The target was a PilZ domain-containing protein from Betaproteobacteria.

Target sequence (residues cited without a prefix): MVNYNKDIPAKMMALQLKDPTLLYNCYMPFLEHGGLFVPTEDVFSLGEDILLAVEIADYPKRFLPTKVVWINPARTSAHRPKGVGLAFSEHESCLQAKTLIEGELGPKLRSDRVTFTL

Starting antibody Fv (heavy chain H: and light chain L:, each numbered sequentially): VH: QVQLQQSGPRLVRPSQTLSLTCAISGDSSEDDVYIWSWIRQSPSRGLEWLGRTYGEDPPQNDYAVSVKSRITVNPDTSRNQFTLQLNSVTPEDTALYYCARIHFSESENRNLVFDYWGQGTLVTVSS VL: QSALTQPASVSGSPGQSITISCTGTSSDVGRYKNVNWYQQHPDKAPKVLLYEVSKRASGVSSRFSGSKSGNTASLTISGLQAEDQADYHCSSLGENFRIVFGGGTKLTVL

In silico complex, binder last:
Amino acid sequence: MVNYNKDIPAKMMALQLKDPTLLYNCYMPFLEHGGLFVPTEDVFSLGEDILLAVEIADYPKRFLPTKVVWINPARTSAHRPKGVGLAFSEHESCLQAKTLIEGELGPKLRSDRVTFTL
Amino acid sequence: QVQLQQSGPRLVRPSQTLSLTCAISGDSSEDDVYIWSWIRQSPSRGLEWLGRTYGEDPPQNDYAVSVKSRITVNPDTSRNQFTLQLNSVTPEDTALYYCARIHFSESENRNLVFDYWGQGTLVTVSS
Amino acid sequence: QSALTQPASVSGSPGQSITISCTGTSSDVGRYKNVNWYQQHPDKAPKVLLYEVSKRASGVSSRFSGSKSGNTASLTISGLQAEDQADYHCSSLGENFRIVFGGGTKLTVL
């Protein structure tokens, strides 16, 4: 039995979302506080704490306390890259990031076009 | 080589504001992330993390719960430095103050380790 | 976050092994592998010895080792030397990526 979260160091990841198409593909609006998918070859466990350094459009870089809630372990297509889904927390920076992302996406927030997650 | 050089007054009266500056020099990588912290040390309490800035403009900061209501950390990227302001000091704020760095890179982003420290500034809070 | 608990002092003779404990809670030492140890000689800033519980920083002797069980991390120094006389501090990651330190341990080499 694997004991998730025990003895796993908290990590930092980076994600640059200046490209509006990439922002759309990475955003996870269906999570309670929002979230971001980060393409990566690194191995993670569900429930890991991640400090995400993110650049959204032209806004200053922000540092978001997040948690791994989803893992795409093996897909390599441009539509579904390998990586992890990070849930935003209730932290002030996450609330601000959610607002900024949804503002940048505008009507695309309601689009049914596929993303990296759904 | 990275150096953190501290400056500021060494004697502060109770109820006043303690202000310190940490000047940064040496190597950096634009691809890496640096986190700048203030830490203090007293004989009775040991090391105590006070807060950090990620830099940026406007800055993003995090503070220890114990000082959150009185502390401000301000980056000044134009002068490659950052400052500490601690309001309403008491003699319990007497301590040796350090600035320190955490460095994240792709190979080291899991450490959360203070790899460079300033020389320390002993601040006495007294009438 | 409460400070991590370390013994105030520890002593040993050259050649002996000693262990310094660092006890936190299930919200810091018990939760995260981000537990670090720093060595501080008199009038000097702290210097990292170990990170992620047991990994040695560059240039650190294999005489320094670390472990963790439950909410307690341990630093072990084997083959104690006069130069090891210093203060030793542990730290852990805590809630919202905050940092918490222990109270420090003064090691005397007799």
């Amino acid at each position: 039995m694997v004991n998730y979260n025990k003895d796993i160091p908290a990590k930092m990841m980076a994600l640059q979302l200046k490209d509006p198409t990439l922002l759309y593909n990475c955003y996870m609006p269906f999570l309670e506080h929002g979230g971001l998918f980060v393409p990566t070859e690194d191995v993670f466990s569900l429930g890991e704490d991640i400090l995400l350094a993110v650049e959204i459009a032209d806004y200053p870089k922000r540092f978001l306390p997040t948690k791994v809630v989803w893992i795409n372990p093996a897909r390599t297509s441009a539509h579904r890259p390998k990586g992890v889904g990070l849930a935003f927390s209730e932290h002030e920076s996450c609330l601000q990031a959610k607002t900024l992302i949804e503002g940048e996406l505008g009507p695309k927030l309601r689009s049914d076009r596929v993303t990296f997650t759904l | 080589q990275v150096q953190l050089q501290q400056s500021g007054p060494r004697l502060v009266r109770p109820s006043q504001t303690l202000s310190l500056t940490c000047a940064i020099s040496g190597d950096s990588s634009e691809d890496d992330v640096y986190i700048w912290s203030w830490i203090r040390q007293s004989p009775s309490r040991g090391l105590e993390w006070l807060g950090r800035t990620y830099g940026e403009d406007p800055p993003q900061n995090d503070y220890a719960v114990s000082v959150k209501s009185r502390i401000t950390v301000n980056p000044d990227t134009s002068r490659n430095q950052f400052t500490l302001q601690l309001n309403s000091v008491t003699p319990e704020d007497t301590a040796l103050y350090y600035c320190a760095r955490i460095h994240f890179s792709e190979s080291e982003n899991r450490n959360l380790v203070f790899d460079y420290w300033g020389q320390g500034t002993l601040v006495t809070v007294s009438s | 976050q409460s400070a991590l608990t370390q013994p105030a002092s520890v002593s040993g003779s050259p050649g002996q092994s000693i262990t310094i404990s660092c006890t936190g809670t299930s919200s810091d030492v018990g939760r995260y592998k981000n537990v670090n140890w720093y060595q501080q000689h008199p009038d000097k800033a702290p210097k990292v010895l170990l990170y992620e519980v047991s990994k040695r920083a560059s240039g650190v002797s294999s005489r320094f080792s670390g472990s963790k069980s439950g909410n307690t991390a341990s630093l072990t120094i084997s083959g104690l030397q006069a130069e090891d006389q210093a203060d030793y501090h542990c730290s852990s990651l805590g809630e919202n990526f905050r940092i918490v330190f222990g109270g420090g341990t003064k090691l005397t080499v007799l």

All structures and binding outcomes described here were computed rather than measured.

## Mutant 1: H:Pro58Gln

H:Pro58, in CDR-H2, formed a backbone hydrogen bond to Arg62. The H:Pro58Gln substitution reduced predicted affinity, so the starting design remained the template. Glutamine lay against Pro60 without that bond, suggesting that proline's rigidity had positioned the backbone.

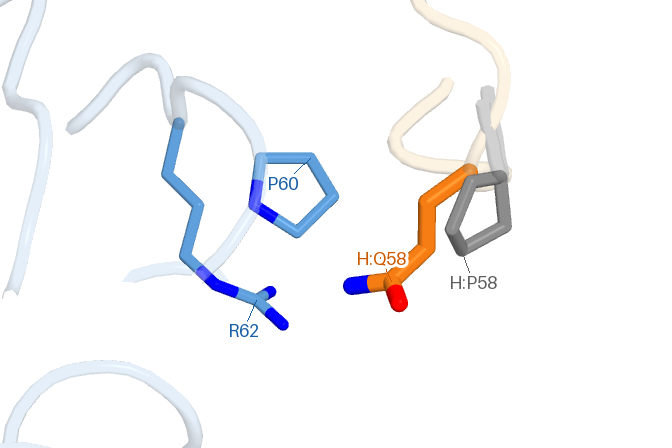
H:Pro58Gln, with the old side chain in gray, the new in orange, and target residues Pro60 and Arg62 in blue. Each close-up shows one of several predicted models, with close polar atoms joined by dashes; the text goes by what most predictions agree on, which may be fewer bonds.

## Mutant 2: H:Gln60Glu

H:Gln60, also in CDR-H2, rested on Phe63 and hydrogen-bonded to its backbone. With H:Gln60Glu, modelled binding deteriorated. Glutamate touched Ser93 and formed a salt bridge with Arg62, which apparently did not offset losing both the Phe63 contacts and the H:Pro58 hydrogen bond. Unlike glutamine's amide, a carboxylate cannot donate a hydrogen bond.

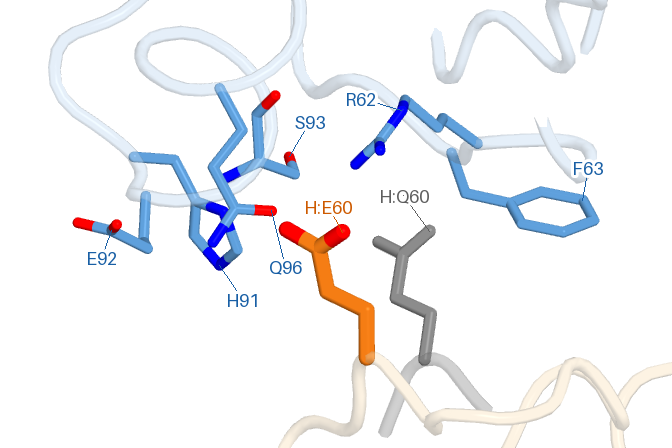
H:Gln60Glu beside Arg62, Phe63 and Ser93.

## Mutant 3: L:Phe97His

L:Phe97, in CDR-L3, contacted Ala10, Asp49, Ile50, Leu51 and Pro65. The prediction for L:Phe97His was far worse. No reliable complex emerged, so contacts could not be compared, but histidine was plausibly too polar for this largely hydrophobic patch.

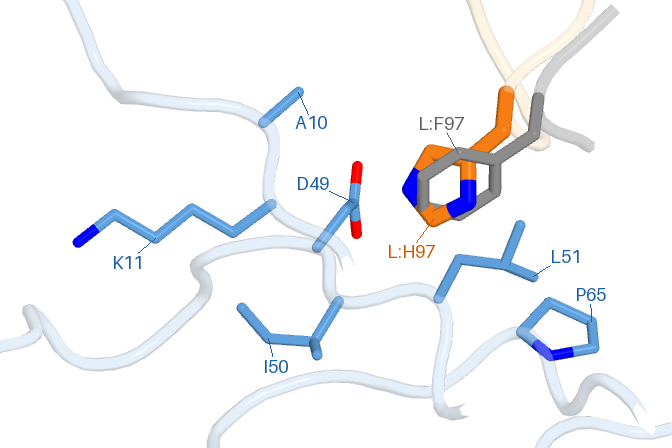
L:Phe97His among Ala10, Asp49, Ile50, Leu51 and Pro65.

## Mutant 4: H:Pro58Leu and H:Phe104Met

H:Pro58 bonded to Arg62, while H:Phe104, in CDR-H3, lay against Met12. Carrying H:Pro58Leu and H:Phe104Met, the antibody was expected to bind far less strongly. Its placement on the target was uncertain, and neither substitution could be blamed individually.

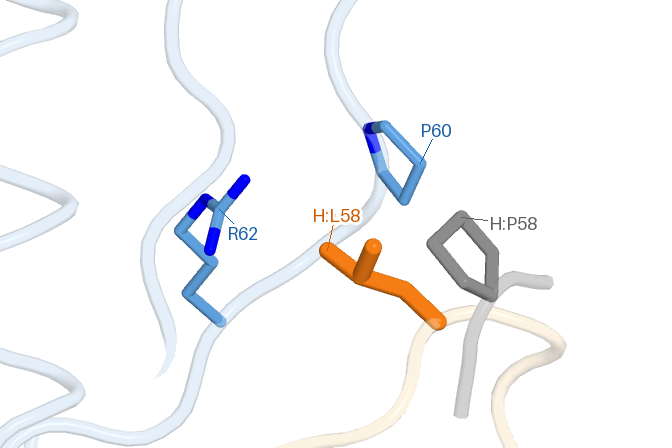
H:Pro58Leu beside Pro60 and Arg62.

## Mutant 5: H:Phe104Glu

H:Phe104Glu replaced the ring touching Met12 with an acid, giving a predicted worse binder. Glutamate still reached Met12, but the antibody shifted: H:Asn109 and H:Asn111 met Pro9, while H:Arg110 left Lys11 and L:Lys33 left Asp7. A charge probably suited the nonpolar methionine poorly.

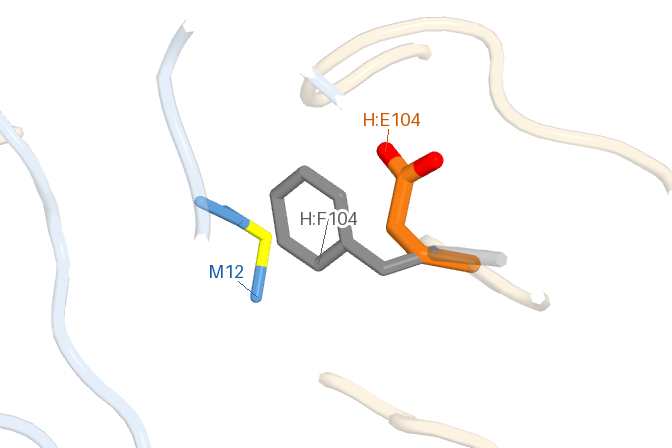
H:Phe104Glu beside Met12.

## Mutant 6: H:Val33Ile

H:Val33, in CDR-H1, touched Met12 and Phe63. H:Val33Ile was expected to strengthen the complex, and this mutant became the template. Isoleucine kept both contacts, H:Glu56 gained a hydrogen bond to the Lys61 backbone, and H:Arg110 no longer held its charge near the like-charged Lys11. The extra carbon may have improved the hydrophobic fit.

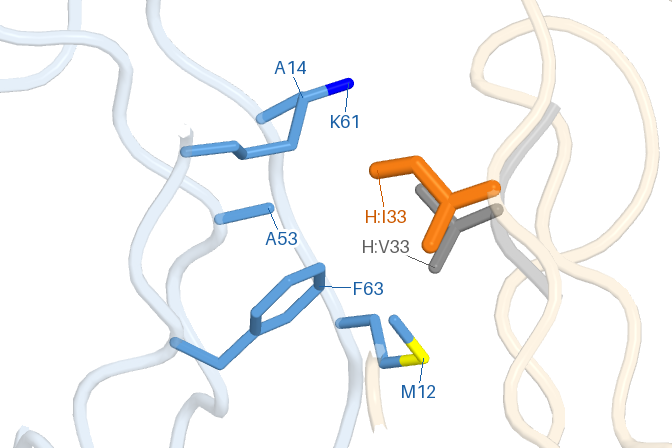
H:Val33Ile among Met12, Ala53 and Phe63.

## Mutant 7: H:Phe104Trp

H:Phe104 contacted only Met12. The H:Phe104Trp substitution enhanced predicted affinity and was carried forward. Tryptophan spanned Met12, Met13 and Ala14, while H:Asn111 gained contact with Lys11 and a hydrogen bond to the Met12 backbone. The larger ring probably helped by covering more of this nonpolar stretch of strand.

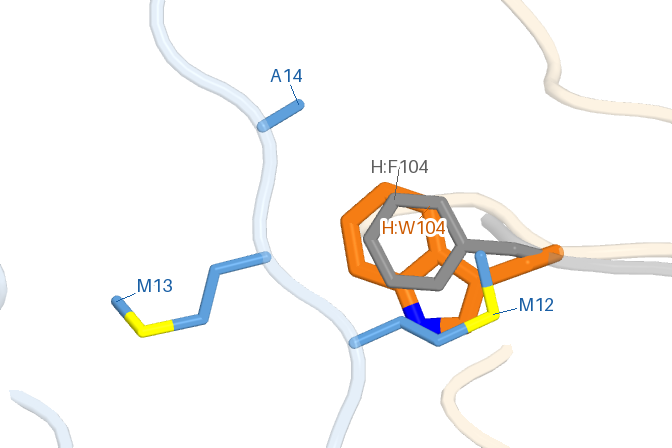
H:Phe104Trp beside Met12, Met13 and Ala14.

## Mutant 8: H:Trp104Leu

H:Trp104Leu removed the indole spanning Met12 to Ala14, and modelled binding deteriorated sharply. Leucine reached only Met12. Despite some new contacts elsewhere, H:Ile35 lost Met12, H:Tyr54 lost Leu51, and the H:Glu56 hydrogen bond disappeared. Hydrophobicity alone seemed insufficient without a broad aromatic surface.

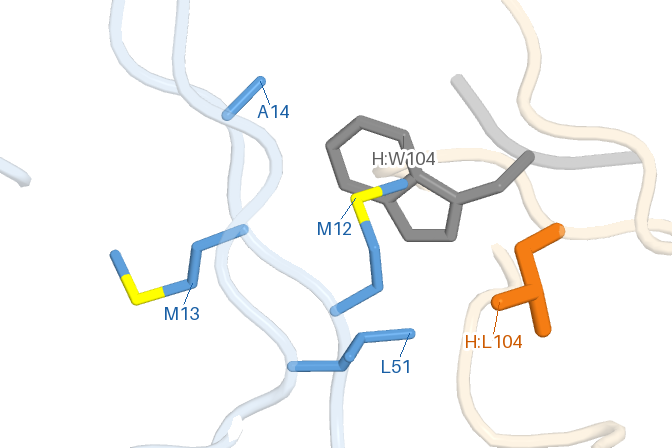
H:Trp104Leu with Met12, Met13, Ala14 and Leu51.

## Mutant 9: H:Tyr54Trp

H:Tyr54, in CDR-H2, sat against Leu51 and Phe63. H:Tyr54Trp was computed to be far worse. Tryptophan retained both partners, but H:Ile35 parted from Met12 and H:Glu56 from Lys61, suggesting that the bulkier ring displaced its neighbors.

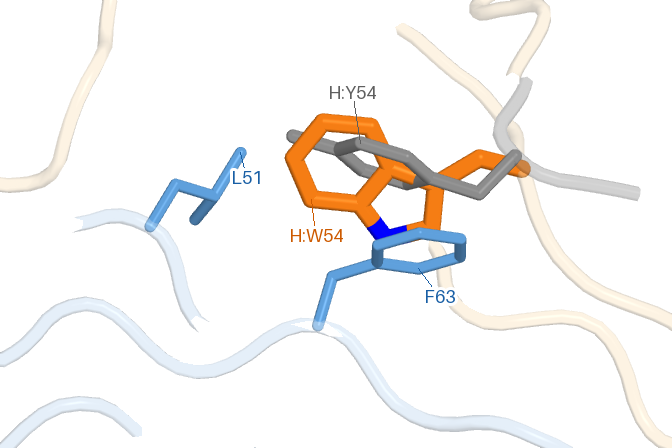
H:Tyr54Trp beside Leu51 and Phe63.

## Mutant 10: L:Phe97His

L:Phe97His was revisited on the updated template, where phenylalanine still touched Ala10, Asp49, Ile50, Leu51 and Pro65. The mutant was predicted to bind far less strongly. Histidine kept only Leu51, consistent with a smaller, more polar ring failing to fill the patch.

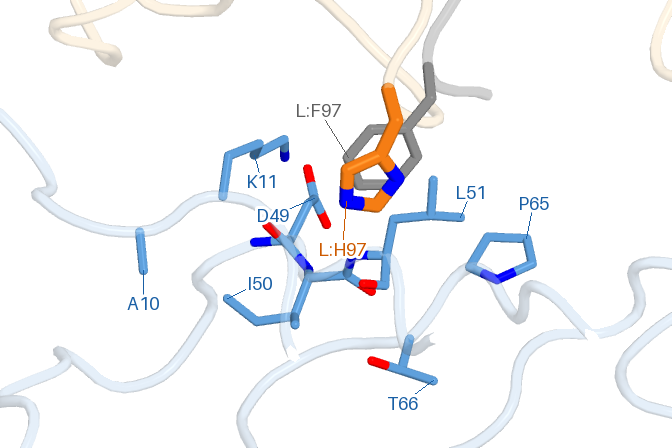
L:Phe97His with Ala10, Asp49, Ile50, Leu51 and Pro65.

## Mutant 11: H:Tyr54His

H:Tyr54His shrank the ring lying on Leu51 and Phe63, yielding a much poorer binder in the prediction. Histidine touched only Phe63, and both the H:Ile35 contact with Met12 and the H:Glu56 hydrogen bond vanished. Together with the tryptophan result, this implied a site closely matched to tyrosine's size.

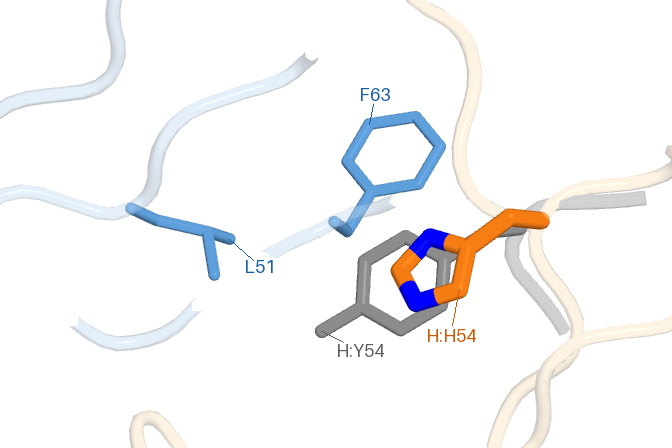
H:Tyr54His beside Leu51 and Phe63.

## Mutant 12: H:Leu112Phe and L:Asn96Tyr

In the template, H:Leu112 of CDR-H3 merely grazed Met12, and L:Asn96 of CDR-L3 had no consistent partner. H:Leu112Phe with L:Asn96Tyr was expected to strengthen the complex, and both entered the template. Phenylalanine engaged Met12 and Leu51, and tyrosine Pro65 and His91, although H:Ile33 lost Met12. The rings probably filled unused space, but their contributions could not be separated.

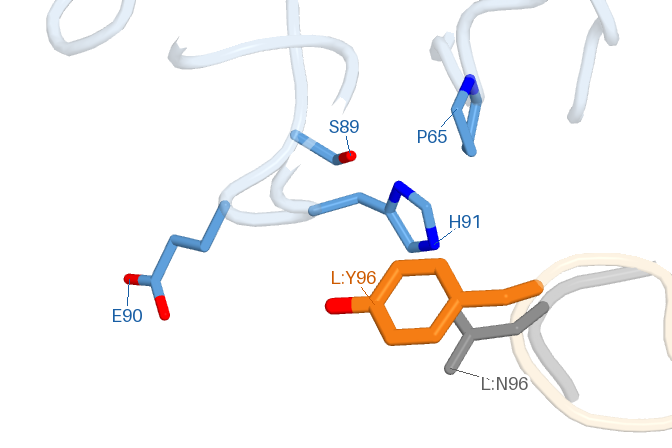
L:Asn96Tyr with Pro65, Ser89, Glu90 and His91.

## Mutant 13: H:Glu56Thr and H:Trp104Tyr

H:Glu56, in CDR-H2, touched Lys61 and bonded to its backbone, while H:Trp104 now covered Met12 and Met13. The H:Glu56Thr and H:Trp104Tyr substitutions reduced predicted affinity. Threonine touched Lys61 without the bond, and tyrosine reached only Met12. The shorter reach of either side chain could have been responsible.

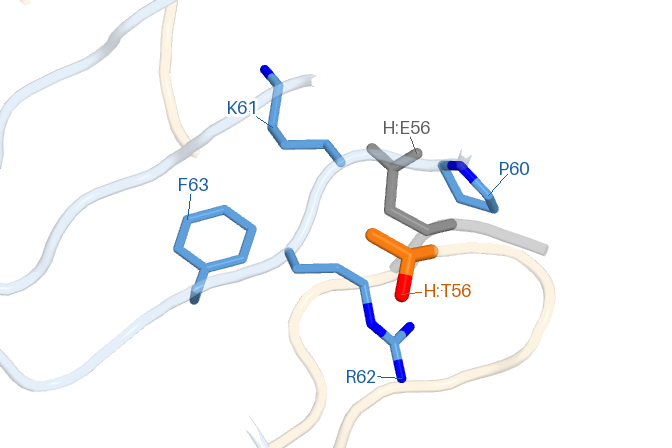
H:Glu56Thr beside Pro60, Lys61, Arg62 and Phe63.

## Mutant 14: H:Asp57Thr and L:Phe97Ile

H:Asp57, in CDR-H2, only brushed Pro60, whereas L:Phe97 occupied the patch around Leu51. With H:Asp57Thr and L:Phe97Ile, modelled binding deteriorated. Threonine remained peripheral, and isoleucine kept Ile50, Leu51 and Pro65 but lost Ala10 and Asp49. Although contacts formed elsewhere, the H:Glu56 and H:Pro58 hydrogen bonds disappeared. Reduced coverage of the patch or a disturbed CDR-H2 might explain the decline.

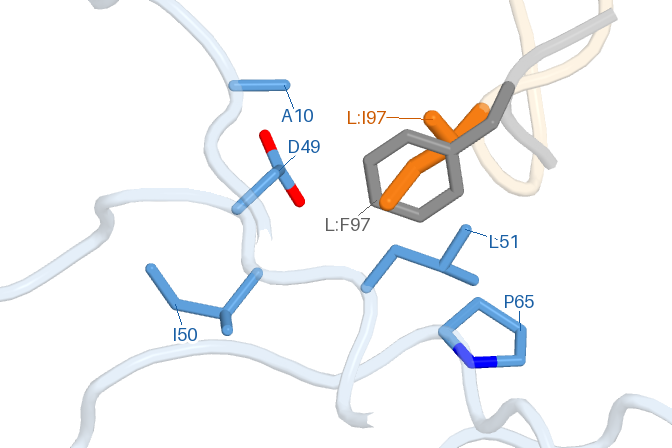
L:Phe97Ile among Ala10, Asp49, Ile50, Leu51 and Pro65.

## Mutant 15: H:Pro58Met and L:Tyr96Pro

H:Pro58 bonded to Arg62, and L:Tyr96 rested on Pro65 and His91. The prediction for H:Pro58Met with L:Tyr96Pro was worse. Methionine lay along Pro60 to Phe63 without the backbone bond, the new proline scarcely reached His91, and H:Glu56 lost its hydrogen bond. Methionine's broader contact apparently did not compensate, though neither substitution was tested alone.

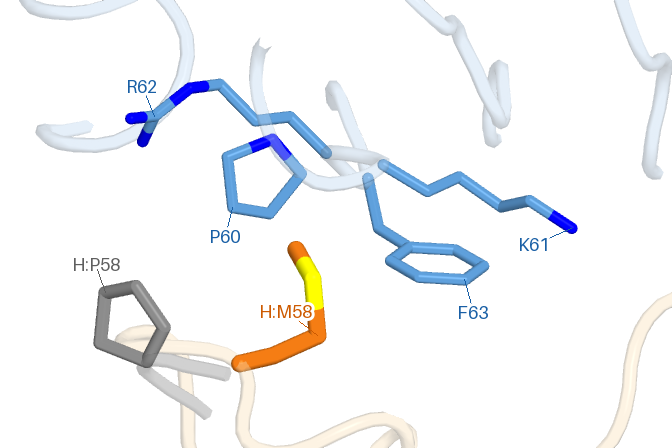
H:Pro58Met beside Pro60, Lys61, Arg62 and Phe63.

## Mutant 16: L:Tyr32Phe and L:Asn34Ser

In CDR-L1, L:Tyr32 touched Ala10 and hydrogen-bonded to Asp49, while L:Asn34 touched Pro9 and bonded to the Ala10 backbone. With L:Tyr32Phe and L:Asn34Ser, the antibody was predicted to bind about as strongly, and the template was retained. Phenylalanine still met Asp49 and serine grazed Ala10, but both bonds were lost. They may have contributed little, or been offset by gains such as a hydrogen bond between H:Asp62 and His91.

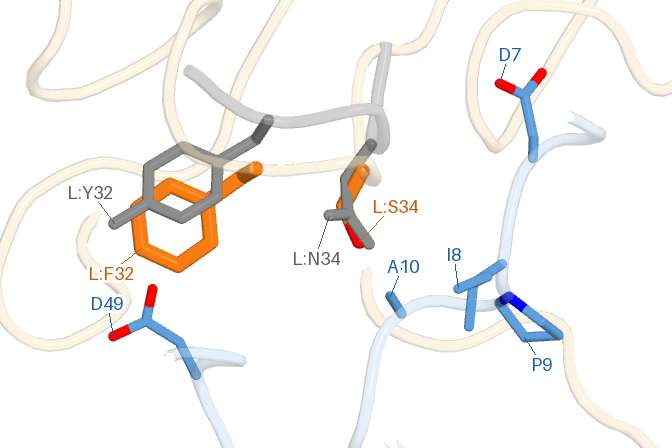
L:Tyr32Phe and L:Asn34Ser with Pro9, Ala10 and Asp49.

## The final design and the target's preferences

The best design was mutant 12, combining H:Val33Ile, H:Phe104Trp, H:Leu112Phe and L:Asn96Tyr. It was predicted to bind far better than the starting antibody, with a confidently modelled interface.

Final sequence: VH: QVQLQQSGPRLVRPSQTLSLTCAISGDSSEDDIYIWSWIRQSPSRGLEWLGRTYGEDPPQNDYAVSVKSRITVNPDTSRNQFTLQLNSVTPEDTALYYCARIHWSESENRNFVFDYWGQGTLVTVSS VL: QSALTQPASVSGSPGQSITISCTGTSSDVGRYKNVNWYQQHPDKAPKVLLYEVSKRASGVSSRFSGSKSGNTASLTISGLQAEDQADYHCSSLGEYFRIVFGGGTKLTVL

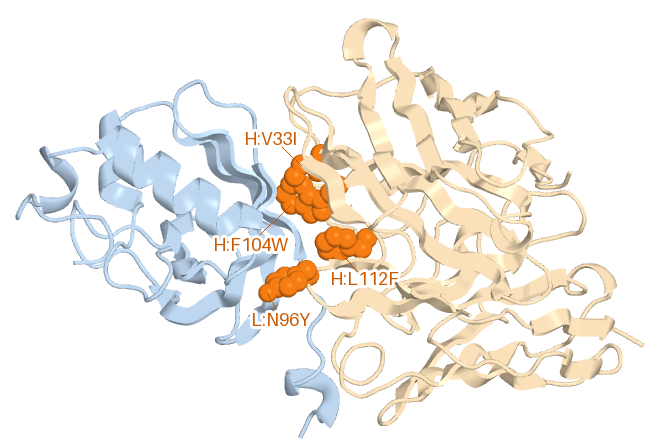
The final complex, with the target in pale blue, the antibody in pale orange and the substituted side chains as orange spheres.

The predictions favored close coverage of the target's hydrophobic strand surface around Met12, Leu51, Phe63 and Pro65. The preferred side chains were isoleucine at H:33, tyrosine at H:54, tryptophan at H:104 and phenylalanine at L:97, with aromatic rings at H:112 and L:96 supported as a pair. They also favored keeping H:Glu56, H:Pro58 and H:Gln60, which hydrogen-bonded along Lys61 to Phe63, whereas the bonds from L:Tyr32 and L:Asn34 appeared more dispensable.

The changes to avoid, by the same predictions, were a charged or smaller residue at H:104, histidine at L:97, a larger or smaller ring at H:54, and trading the CDR-H2 hydrogen bonds for a salt bridge or extra side-chain contact.